Minibinder design against a TPR domain protein from Acaryochloris marina

Target, a putative TPR domain protein (possibly one domain of it): MRSFLEIALDKAIELDPDYVIAYFRRGTARLNLKEYPKTIADLNKVIELDPEFAAAYVSRGISYTYLMKYSRAFSDYNKAIELNREFAAAYAIRRATYVLIGNLTQGKQDIQTAAQLFKQQNIPEGYEMTINFLKQLEFSR

Starting binder, 63 residues: DILGDPKEPAYAFFAIYAIIKLIAERYKENGTPKQQKLGEALDKLLENFNEEAFEEFLKLLAE

The predicted pose of the binder on its target:
């Protein structure tokens, strides 16, 4: 179950228990491995050490969405956007989470905002994913 | 750190990929017929993305 990356990050954290980036990297690796409770624990530590780490809120929100804790997920997405109003991915993910729970009307402005921000920031892969997601929503009714 | 930057393409790709994949999985497994159709379409959308870019993101996590 544990990757080489997770093992290396464990050692980095043992050497420096306040190493914010090591917790974020381990949390991200755990999210990719679908280890959601462990991901949340790591991201809680990131937020404790740096409460303005916007990406940690987004990743914790995604983990809460996997666990069907949608109220907590939206709180985290909202916090990430509050911390950085130009966080294109956070807007896209908030819209996607509304879609997941069956609410196709909420967050329509978010997906438009995300696409605009990805274009302005020269992130074409994010723009393309956002536009294609939007098209699929229209065809699925 | 690059991975924590909201404007970093690698993190944006990872985060959006993760949530779209979640929707696709949930809708295919437990969705209405309309949701299952959307889930299949989202899987197809994800198949068109470069997995090498995702693997590069995973390498950045190791640095």
């Amino acid at each position: 179950m544990r990757s080489f990356l997770e093992i290396a990050l464990d050692k980095a954290i043992e050497l420096d228990p306040d190493y914010v980036i090591a917790y974020f990297r381990r949390g991200t690796a755990r999210l990719n491995l679908k280890e959601y409770p462990k991901t949340i624990a790591d991201l809680n530590k990131v937020i404790e050490l740096d409460p303005e780490f916007a990406a940690a809120y987004v990743s914790r929100g995604i983990s809460y969405t996997y666990l069907m804790k949608y109220s907590r997920a939206f709180s985290d997405y909202n916090k990430a956007i509050e911390l950085n109003r130009e966080f294109a991915a956070a807007y896209a993910i908030r819209r996607a989470t509304y879609v997941l729970i069956g609410n196709l009307t909420q967050g329509k402005q978010d997906i438009q905002t995300a696409a605009q921000l990805f274009k302005q920031q020269n992130i074409p892969e994010g723009y393309e994913m956002t536009i294609n997601f939007l098209k699929q929503l229209e065809f699925s009714r | 750190d690059i991975l924590g930057d909201p404007k970093e393409p690698a993190y944006a790709f990872f985060a959006i990929y993760a949530i779209i994949k979640l929707i696709a999985e949930r809708y295919k497994e437990n969705g209405t017929p309309k949701q299952q159709k959307l889930g299949e379409a989202l899987d197809k959308l994800l198949e068109n993305f470069n997995e090498e870019a995702f693997e590069e993101f995973l390498k950045l996590l190791a640095e």

The site is a broad, mostly helical surface. The binder's first helix lies along the target's Phe24, Tyr66, Phe87, Ala96, Leu100 and Phe118, while its second reaches the target's Thr28, Asn32 and Asn132 to Ser140. All structures and effects here are computed predictions, not measurements. Mutated residues belong to the binder and the partners they contact to the target. The parent is the best design so far.

1. The first trial puts histidine in place of Tyr11, lysine in place of Tyr17 and isoleucine in place of Glu25. Tyr11 rests on Phe24, Ala55 and Phe87 and hydrogen-bonds to Ser59, Tyr17 grazes Met129, and Glu25 pairs with Lys34. The result is a large predicted loss. The binder cannot be placed reliably, so contacts offer no explanation.

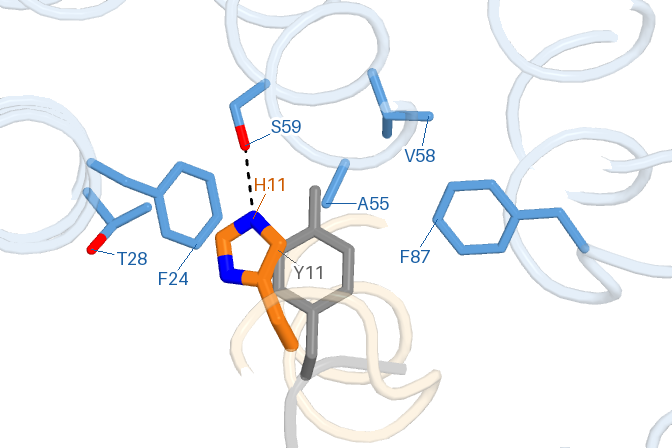
Histidine in place of Tyr11 near Phe24, Ser59 and Phe87, with old side chains gray, new ones orange and target residues blue. Throughout, dashed lines are the polar contacts of just the one model drawn; the text counts only contacts that most of the models share.

2. Glutamine goes in place of Ala12, and valine in place of both Ile16 and Ile23. Ala12 touches Phe118, Ile16 meets Ala92, Phe118 and Met129, and Ile23 meets Ala96, Leu100 and Phe133. This is predicted to boost binding and becomes the parent. Gln12 hydrogen-bonds to the backbone of Ala88 and Ala89, plausibly anchoring the helix, while the valines keep most of the nonpolar packing.

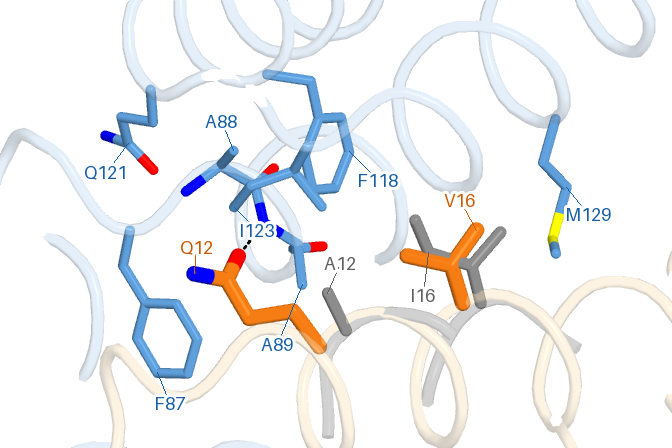
Glutamine in place of Ala12 and valine in place of Ile16, near Ala88, Ala89 and Phe118.

3. Arginine is tried in place of both Lys7 and Gln12, with tyrosine in place of Leu58. Lys7 brushes Asn84, Gln12 holds its backbone bonds, and Leu58 touches Asn32. The set is expected to hurt. Arg7 reaches Phe53 and Tyr58 stays on Asn32, but Arg12 gives up the bonds and Phe118, a likely cost.

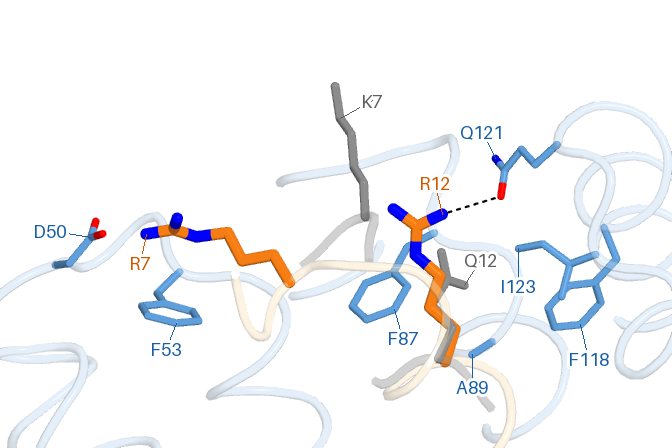
Arginine in place of Lys7 and Gln12, near Phe53, Ala89 and Phe118.

4. This trial has tyrosine in place of Phe49, lysine in place of Glu52 and glutamine in place of Glu63. Phe49 lies on Glu125, Glu128 and Met129, Glu52 has no lasting partner, and Glu63 grazes Arg25. A predicted gain makes this the parent. Tyr49 adds a hydrogen bond to Asn132, and the backbone of Gln63 bonds to Arg25. Lys52 makes no stable contact here, though its charge may suit the acidic neighborhood.

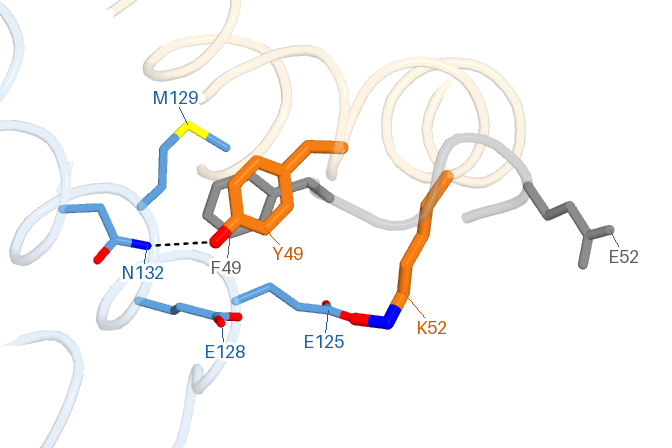
Tyrosine in place of Phe49 and lysine in place of Glu52, near Glu125, Glu128 and Asn132.

5. The mutations are glutamate in place of Val23, phenylalanine in place of Leu38 and tyrosine in place of Leu42. Val23 sits on Ala96 and Leu100, Leu38 on Gln136 and Ser140, and Leu42 on Phe133 and Gln136. They are predicted to diminish binding sharply, and no dependable pose emerges. A charge on a nonpolar patch and crowding by the rings are both possible causes.

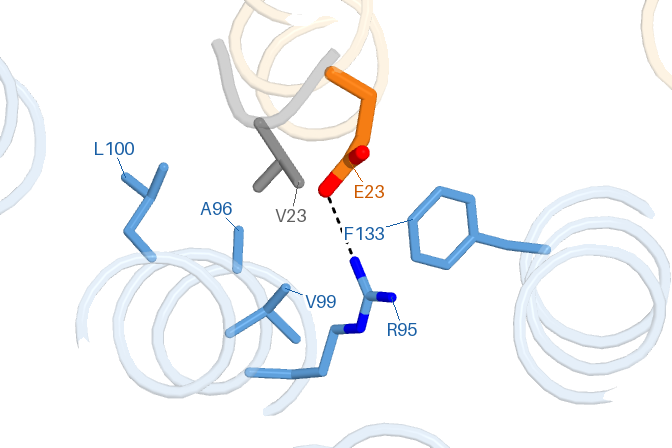
Glutamate in place of Val23, near Ala96, Leu100 and Phe133.

6. Phenylalanine goes in place of both Tyr11 and Tyr27, and methionine in place of Leu45. The tyrosines combine packing with hydrogen bonds, Tyr11 to Ala55 and Ser59 and Tyr27 to Val99; Leu45 touches Asn132. The mutations are expected to help and are carried forward. Both rings keep their packing, Phe11 adds Val58, and Met45 stays on Asn32's counterpart across the site, Asn132. The hydroxyls appear dispensable.

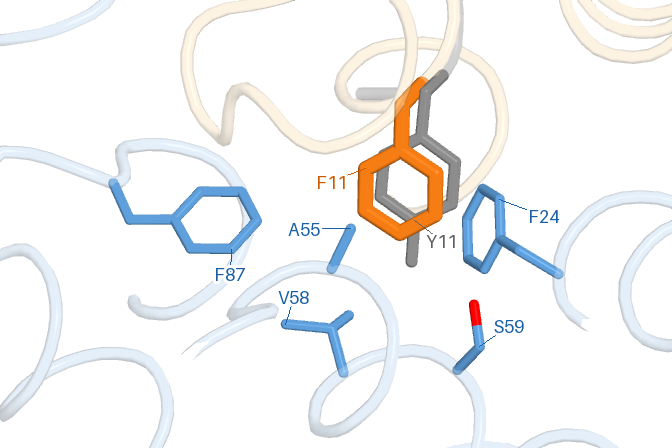
Phenylalanine in place of Tyr11, near Phe24, Val58 and Phe87.

7. Next come asparagine in place of Ile19, aspartate in place of Ile20 and phenylalanine in place of Leu42. Ile19 nestles among Ile62, Thr65, Ile93 and Ala96, and the other two touch Phe133. A large predicted loss follows, with no trustworthy pose. Polar groups probably shed water here without finding partners, though Phe42 may contribute.

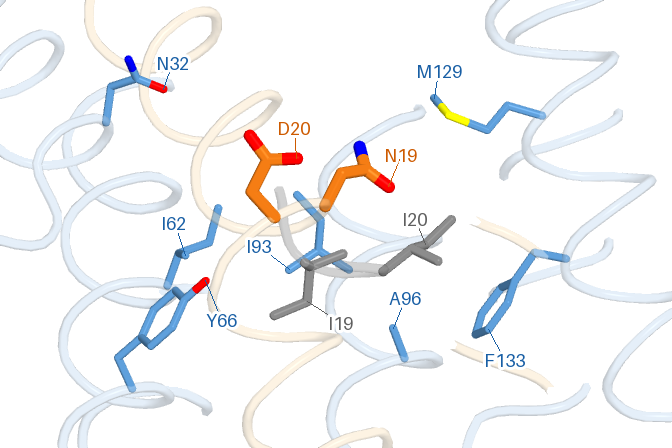
Asparagine in place of Ile19 and aspartate in place of Ile20, overlaid on the parent's pose near Ile93, Ala96 and Phe133.

8. This variant carries valine in place of Pro9, arginine in place of Gln12 and methionine in place of Phe27. Pro9 touches Ile123, Gln12 bonds to Ala88 and Ala89, and Phe27 covers Val99 and Leu100. It is expected to hurt badly. Val9 keeps Ile123, but Arg12 again lacks the bonds and Met27 only skims Val99, so both ends of the helix may loosen.

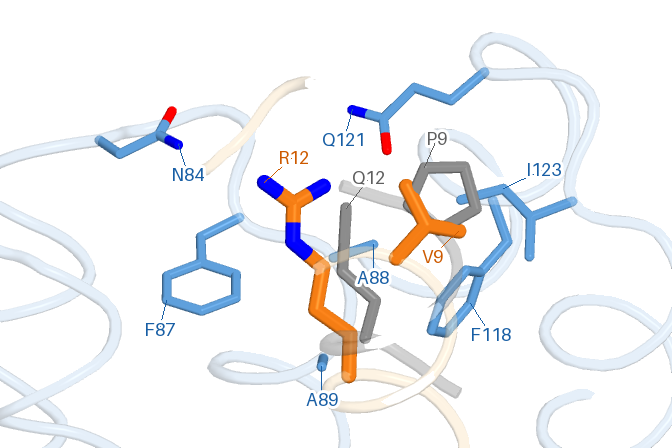
Valine in place of Pro9 and arginine in place of Gln12, near Ala88, Ala89 and Ile123.

9. Methionine is tried in place of Phe11, phenylalanine in place of Arg26 and histidine in place of Tyr49. Phe11 fills the pocket by Phe24, Arg26 hydrogen-bonds to Tyr70 and the Tyr66 backbone, and Tyr49 bonds to Asn132. The predicted loss is large. His49 preserves its contacts, whereas Met11 retains only Phe24 and Phe26 only Leu100, making those two the likelier causes.

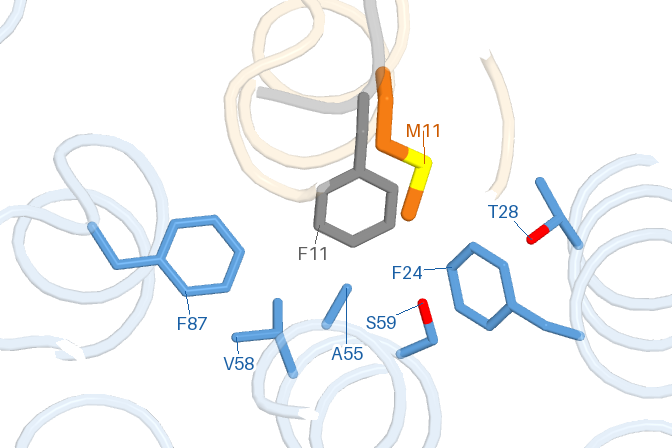
Methionine in place of Phe11, near Phe24, Val58 and Phe87.

10. Here tyrosine stands in place of Phe13, leucine in place of Met45 and valine in place of Leu60. Phe13 contacts Glu125 and Met129, Met45 contacts Asn132, and Leu60 contacts Thr28. The combination is predicted to diminish binding. Tyr13 and Leu45 keep the same partners, but the shorter Val60 leaves Thr28, perhaps weakening that edge.

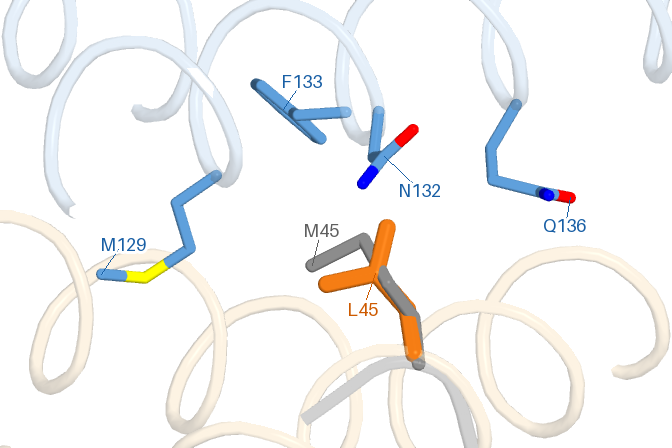
Leucine in place of Met45, near Asn132 and Gln136.

11. The trial puts histidine in place of Phe11, valine in place of Ala62 and glutamate in place of Gln63. Phe11 occupies its pocket, and the other two graze Arg25. Predicted binding is about level, and the parent stays. His11 loses Phe87 but bonds to Ser59, Val62 finds no partner, and Glu63 pairs with Arg25. The pocket seems to accept a polar ring, which shifts suspicion in trial 1 toward Lys17 and Ile25.

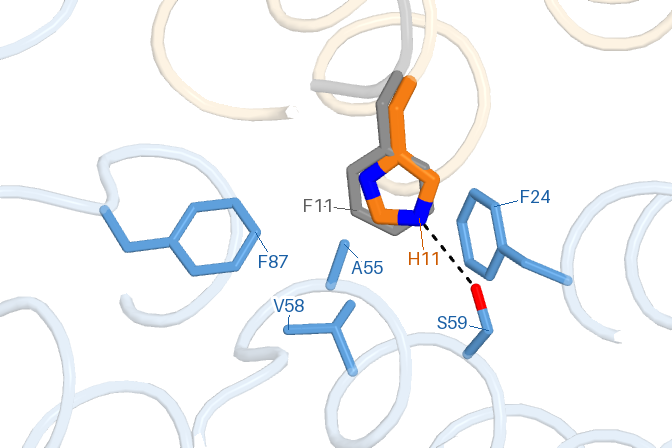
Histidine in place of Phe11, near Phe24, Ser59 and Phe87.

12. Methionine goes in place of Gln12, isoleucine in place of Leu42 and tyrosine in place of Lys52. Gln12 makes its backbone bonds, Leu42 touches Phe133 and Gln136, and Lys52 now forms a salt bridge with Glu125. The outcome is a predicted loss. Ile42 keeps its partners, Met12 packs widely without hydrogen bonds, and Tyr52 leaves Glu125. Extra packing apparently cannot replace these polar links.

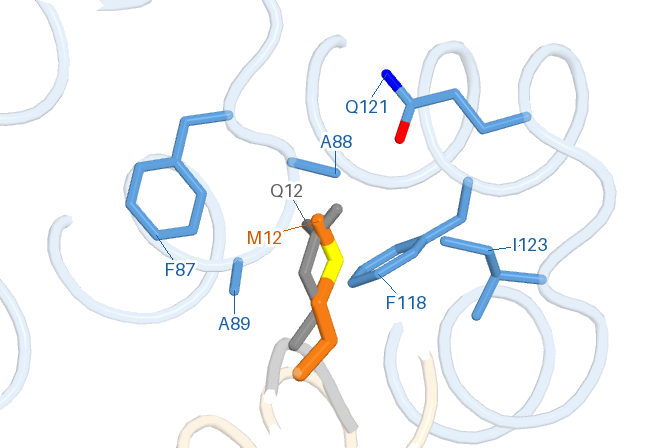
Methionine in place of Gln12, near Ala88, Phe118 and Ile123.

13. The mutations are glutamate in place of Phe11, arginine in place of Leu22 and aspartate in place of Glu25. Phe11 sits by Phe24, Leu22 lies on Thr65 and Tyr66, and Glu25 pairs with Lys34. They are predicted to diminish binding greatly. Glu11 hardly engages the largely nonpolar pocket, and Asp25 loses Lys34. Arg22 bonds to the Tyr66 backbone, possibly displacing the binder's Arg26, which loses its own hydrogen bonds.

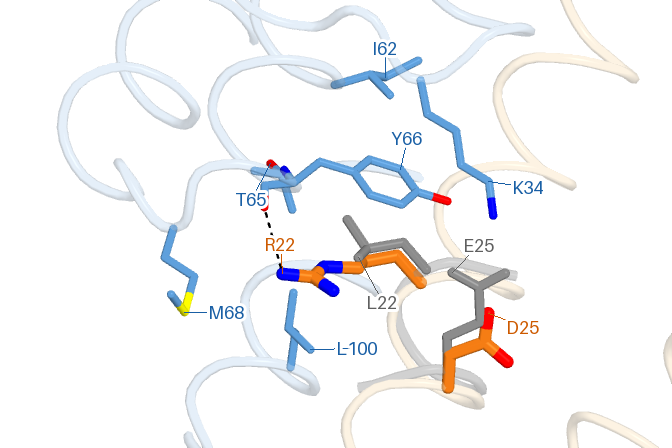
Arginine in place of Leu22 and aspartate in place of Glu25, near Lys34, Tyr66 and Leu100.

14. This trial has tryptophan in place of Tyr17, isoleucine in place of Leu38 and aspartate in place of Leu60. Tyr17 touches Met129, Leu38 spans Gln136, Leu137 and Ser140, and Leu60 touches Thr28. It is expected to hurt. Trp17 stays on Met129, but Ile38 keeps only Ser140 and Asp60 loses contact, suggesting that leucine's shape matters at these edges.

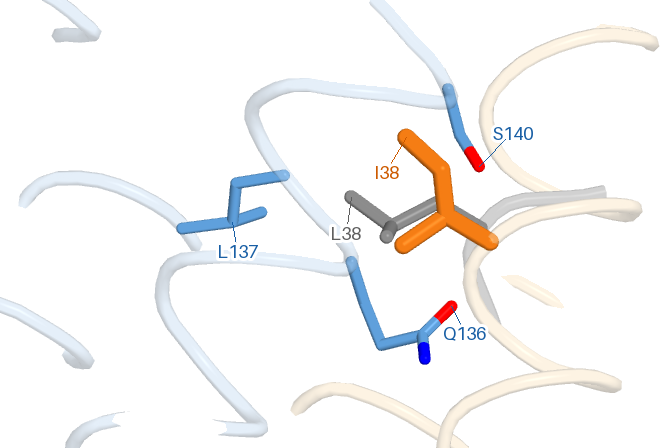
Isoleucine in place of Leu38, near Gln136, Leu137 and Ser140.

15. Serine is tried in place of Gln12, leucine in place of Met45 and glutamate in place of Lys52. The old residues engage Ala88 and Ala89, Asn132, and Glu125, respectively. A predicted loss results. Leu45 still touches Asn132, but Ser12 seems too short to bond to the backbone, and Glu52 drops the salt bridge and may repel Glu125.

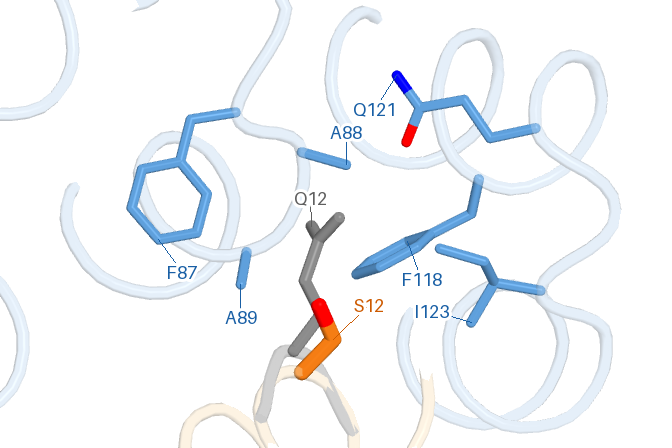
Serine in place of Gln12, near Ala88, Ala89 and Phe118.

16. Phenylalanine goes in place of Tyr17, methionine in place of Leu22 and asparagine in place of Leu38. Tyr17 meets Met129, Leu22 meets Thr65 and Tyr66, and Leu38 covers Gln136, Leu137 and Ser140. This is predicted to diminish binding. Phe17 and Met22 keep their partners while Asn38 merely brushes Gln136, again pointing to position 38.

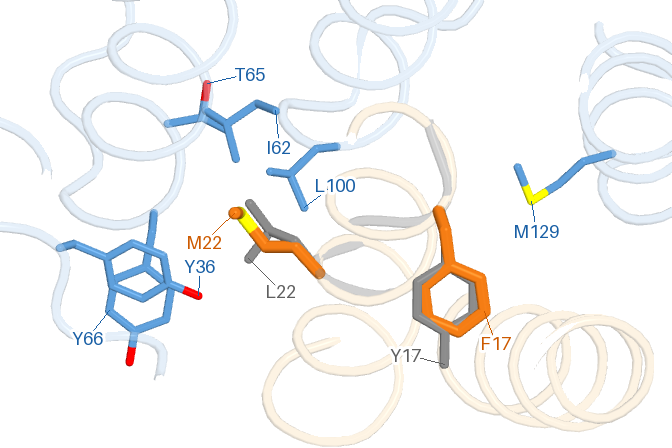
Phenylalanine in place of Tyr17 and methionine in place of Leu22, near Thr65, Tyr66 and Met129.

17. The variant has tryptophan in place of Leu3, isoleucine in place of Ala18 and phenylalanine in place of Ile20. Leu3 touches Phe24 and Arg25, Ala18 has no regular partner, and Ile20 touches Phe133. Little change is predicted, so the parent remains. Trp3 reaches Ile21 and Phe53, Ile18 meets Tyr66, and Phe20 adds Ala96, Met129 and Thr130. Contacts lost by the binder's Pro6 and Lys7 may offset this packing.

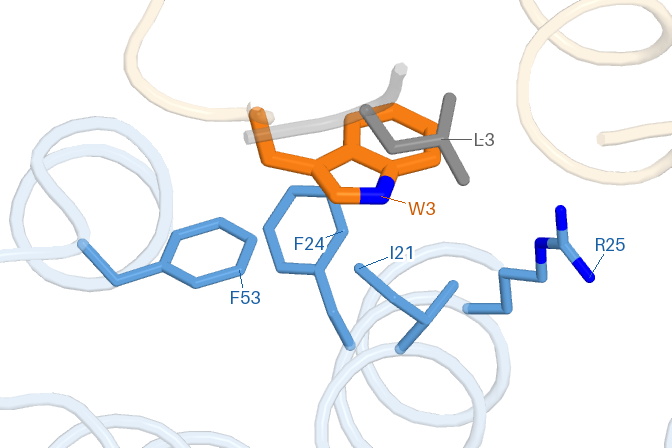
Tryptophan in place of Leu3, near Ile21, Phe24 and Phe53.

18. Lysine goes in place of both Gly4 and Ala18, and glutamine in place of Phe54. Gly4 grazes Phe53, and the others lack lasting contacts. The set is expected to help and becomes the parent. Lys4 forms a salt bridge with Asp50 and lies on Phe53, Lys18 hydrogen-bonds to Asn32, and Gln54 skims Asn32. The gain plausibly comes from adding polar links at little-used positions.

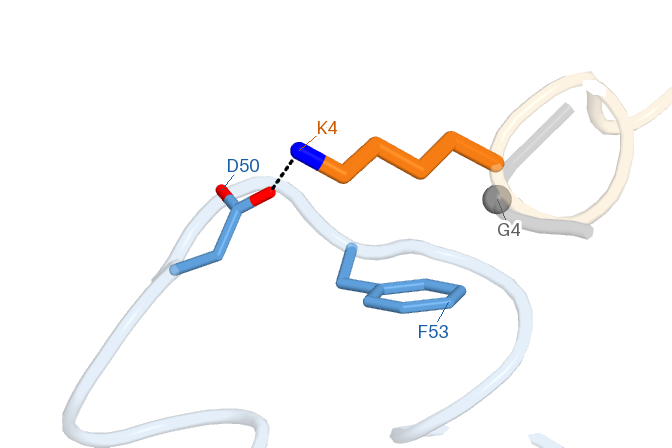
Lysine in place of Gly4, near Asp50 and Phe53.

19. The trial puts glutamate in place of Lys21, alanine in place of Leu22 and glutamine in place of Glu56. Only Leu22 has regular partners: Thr65, Tyr66 and Leu100. Predicted binding is essentially unchanged, and the parent is kept. Glu21 and the Ala22 backbone bond to Tyr66, perhaps balancing reduced packing and the loss of the bond from the binder's Lys18 to Asn32. Gln56 stays clear of the target.

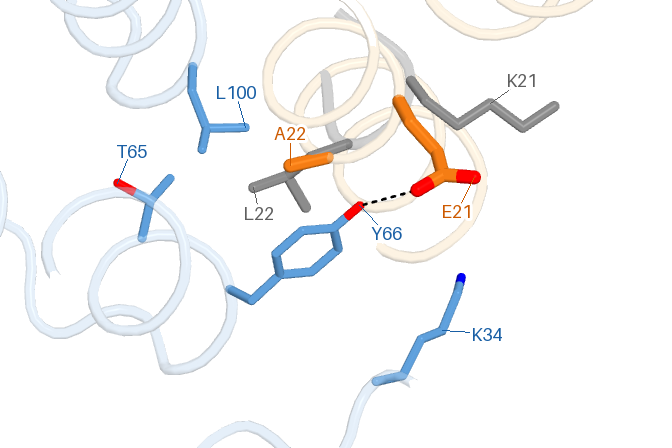
Glutamate in place of Lys21 and alanine in place of Leu22, near Thr65, Tyr66 and Leu100.

The best design comes from trial 18 and accumulates the mutations of trials 2, 4, 6 and 18. It shows a large predicted gain over the start, with a confidently modelled interface.

Final binder: DILKDPKEPAFQFFAVYKIIKLVAERFKENGTPKQQKLGEALDKMLENYNEKAQEEFLKLLAQ

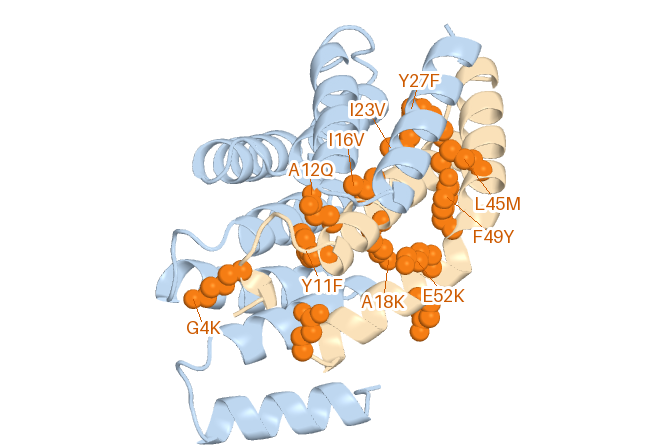
The final complex, with the target pale blue, the binder pale orange and side chains that differ from the start as orange spheres.

Because mutations come in groups, preferences at single positions are inferences. The predictions favor a nonpolar core on the binder's first helix: a ring at 11 against the target's Phe24 and Phe87, aliphatic residues at 16, 19 and 23 along its Ala92 to Leu100 stretch, a hydrophobe at 20 against its Phe133, and an aromatic at 27 over its Val99. On the second helix they favor leucine at 38, 42 and 60, and methionine at 45.

Around this core they favor well-placed polar groups: Gln12 for the target's Ala88 and Ala89 backbone, Arg26 for its Tyr66 and Tyr70, Tyr49 for its Asn132, and lysines at 4, 18 and 52 for its Asp50, Asn32 and Glu125. They disfavor acidic residues at 11, 20, 23 and 52, asparagine at 19 or 38, arginine at 22, and replacing Gln12 or Glu25. Added bulk alone brings no clear predicted gain.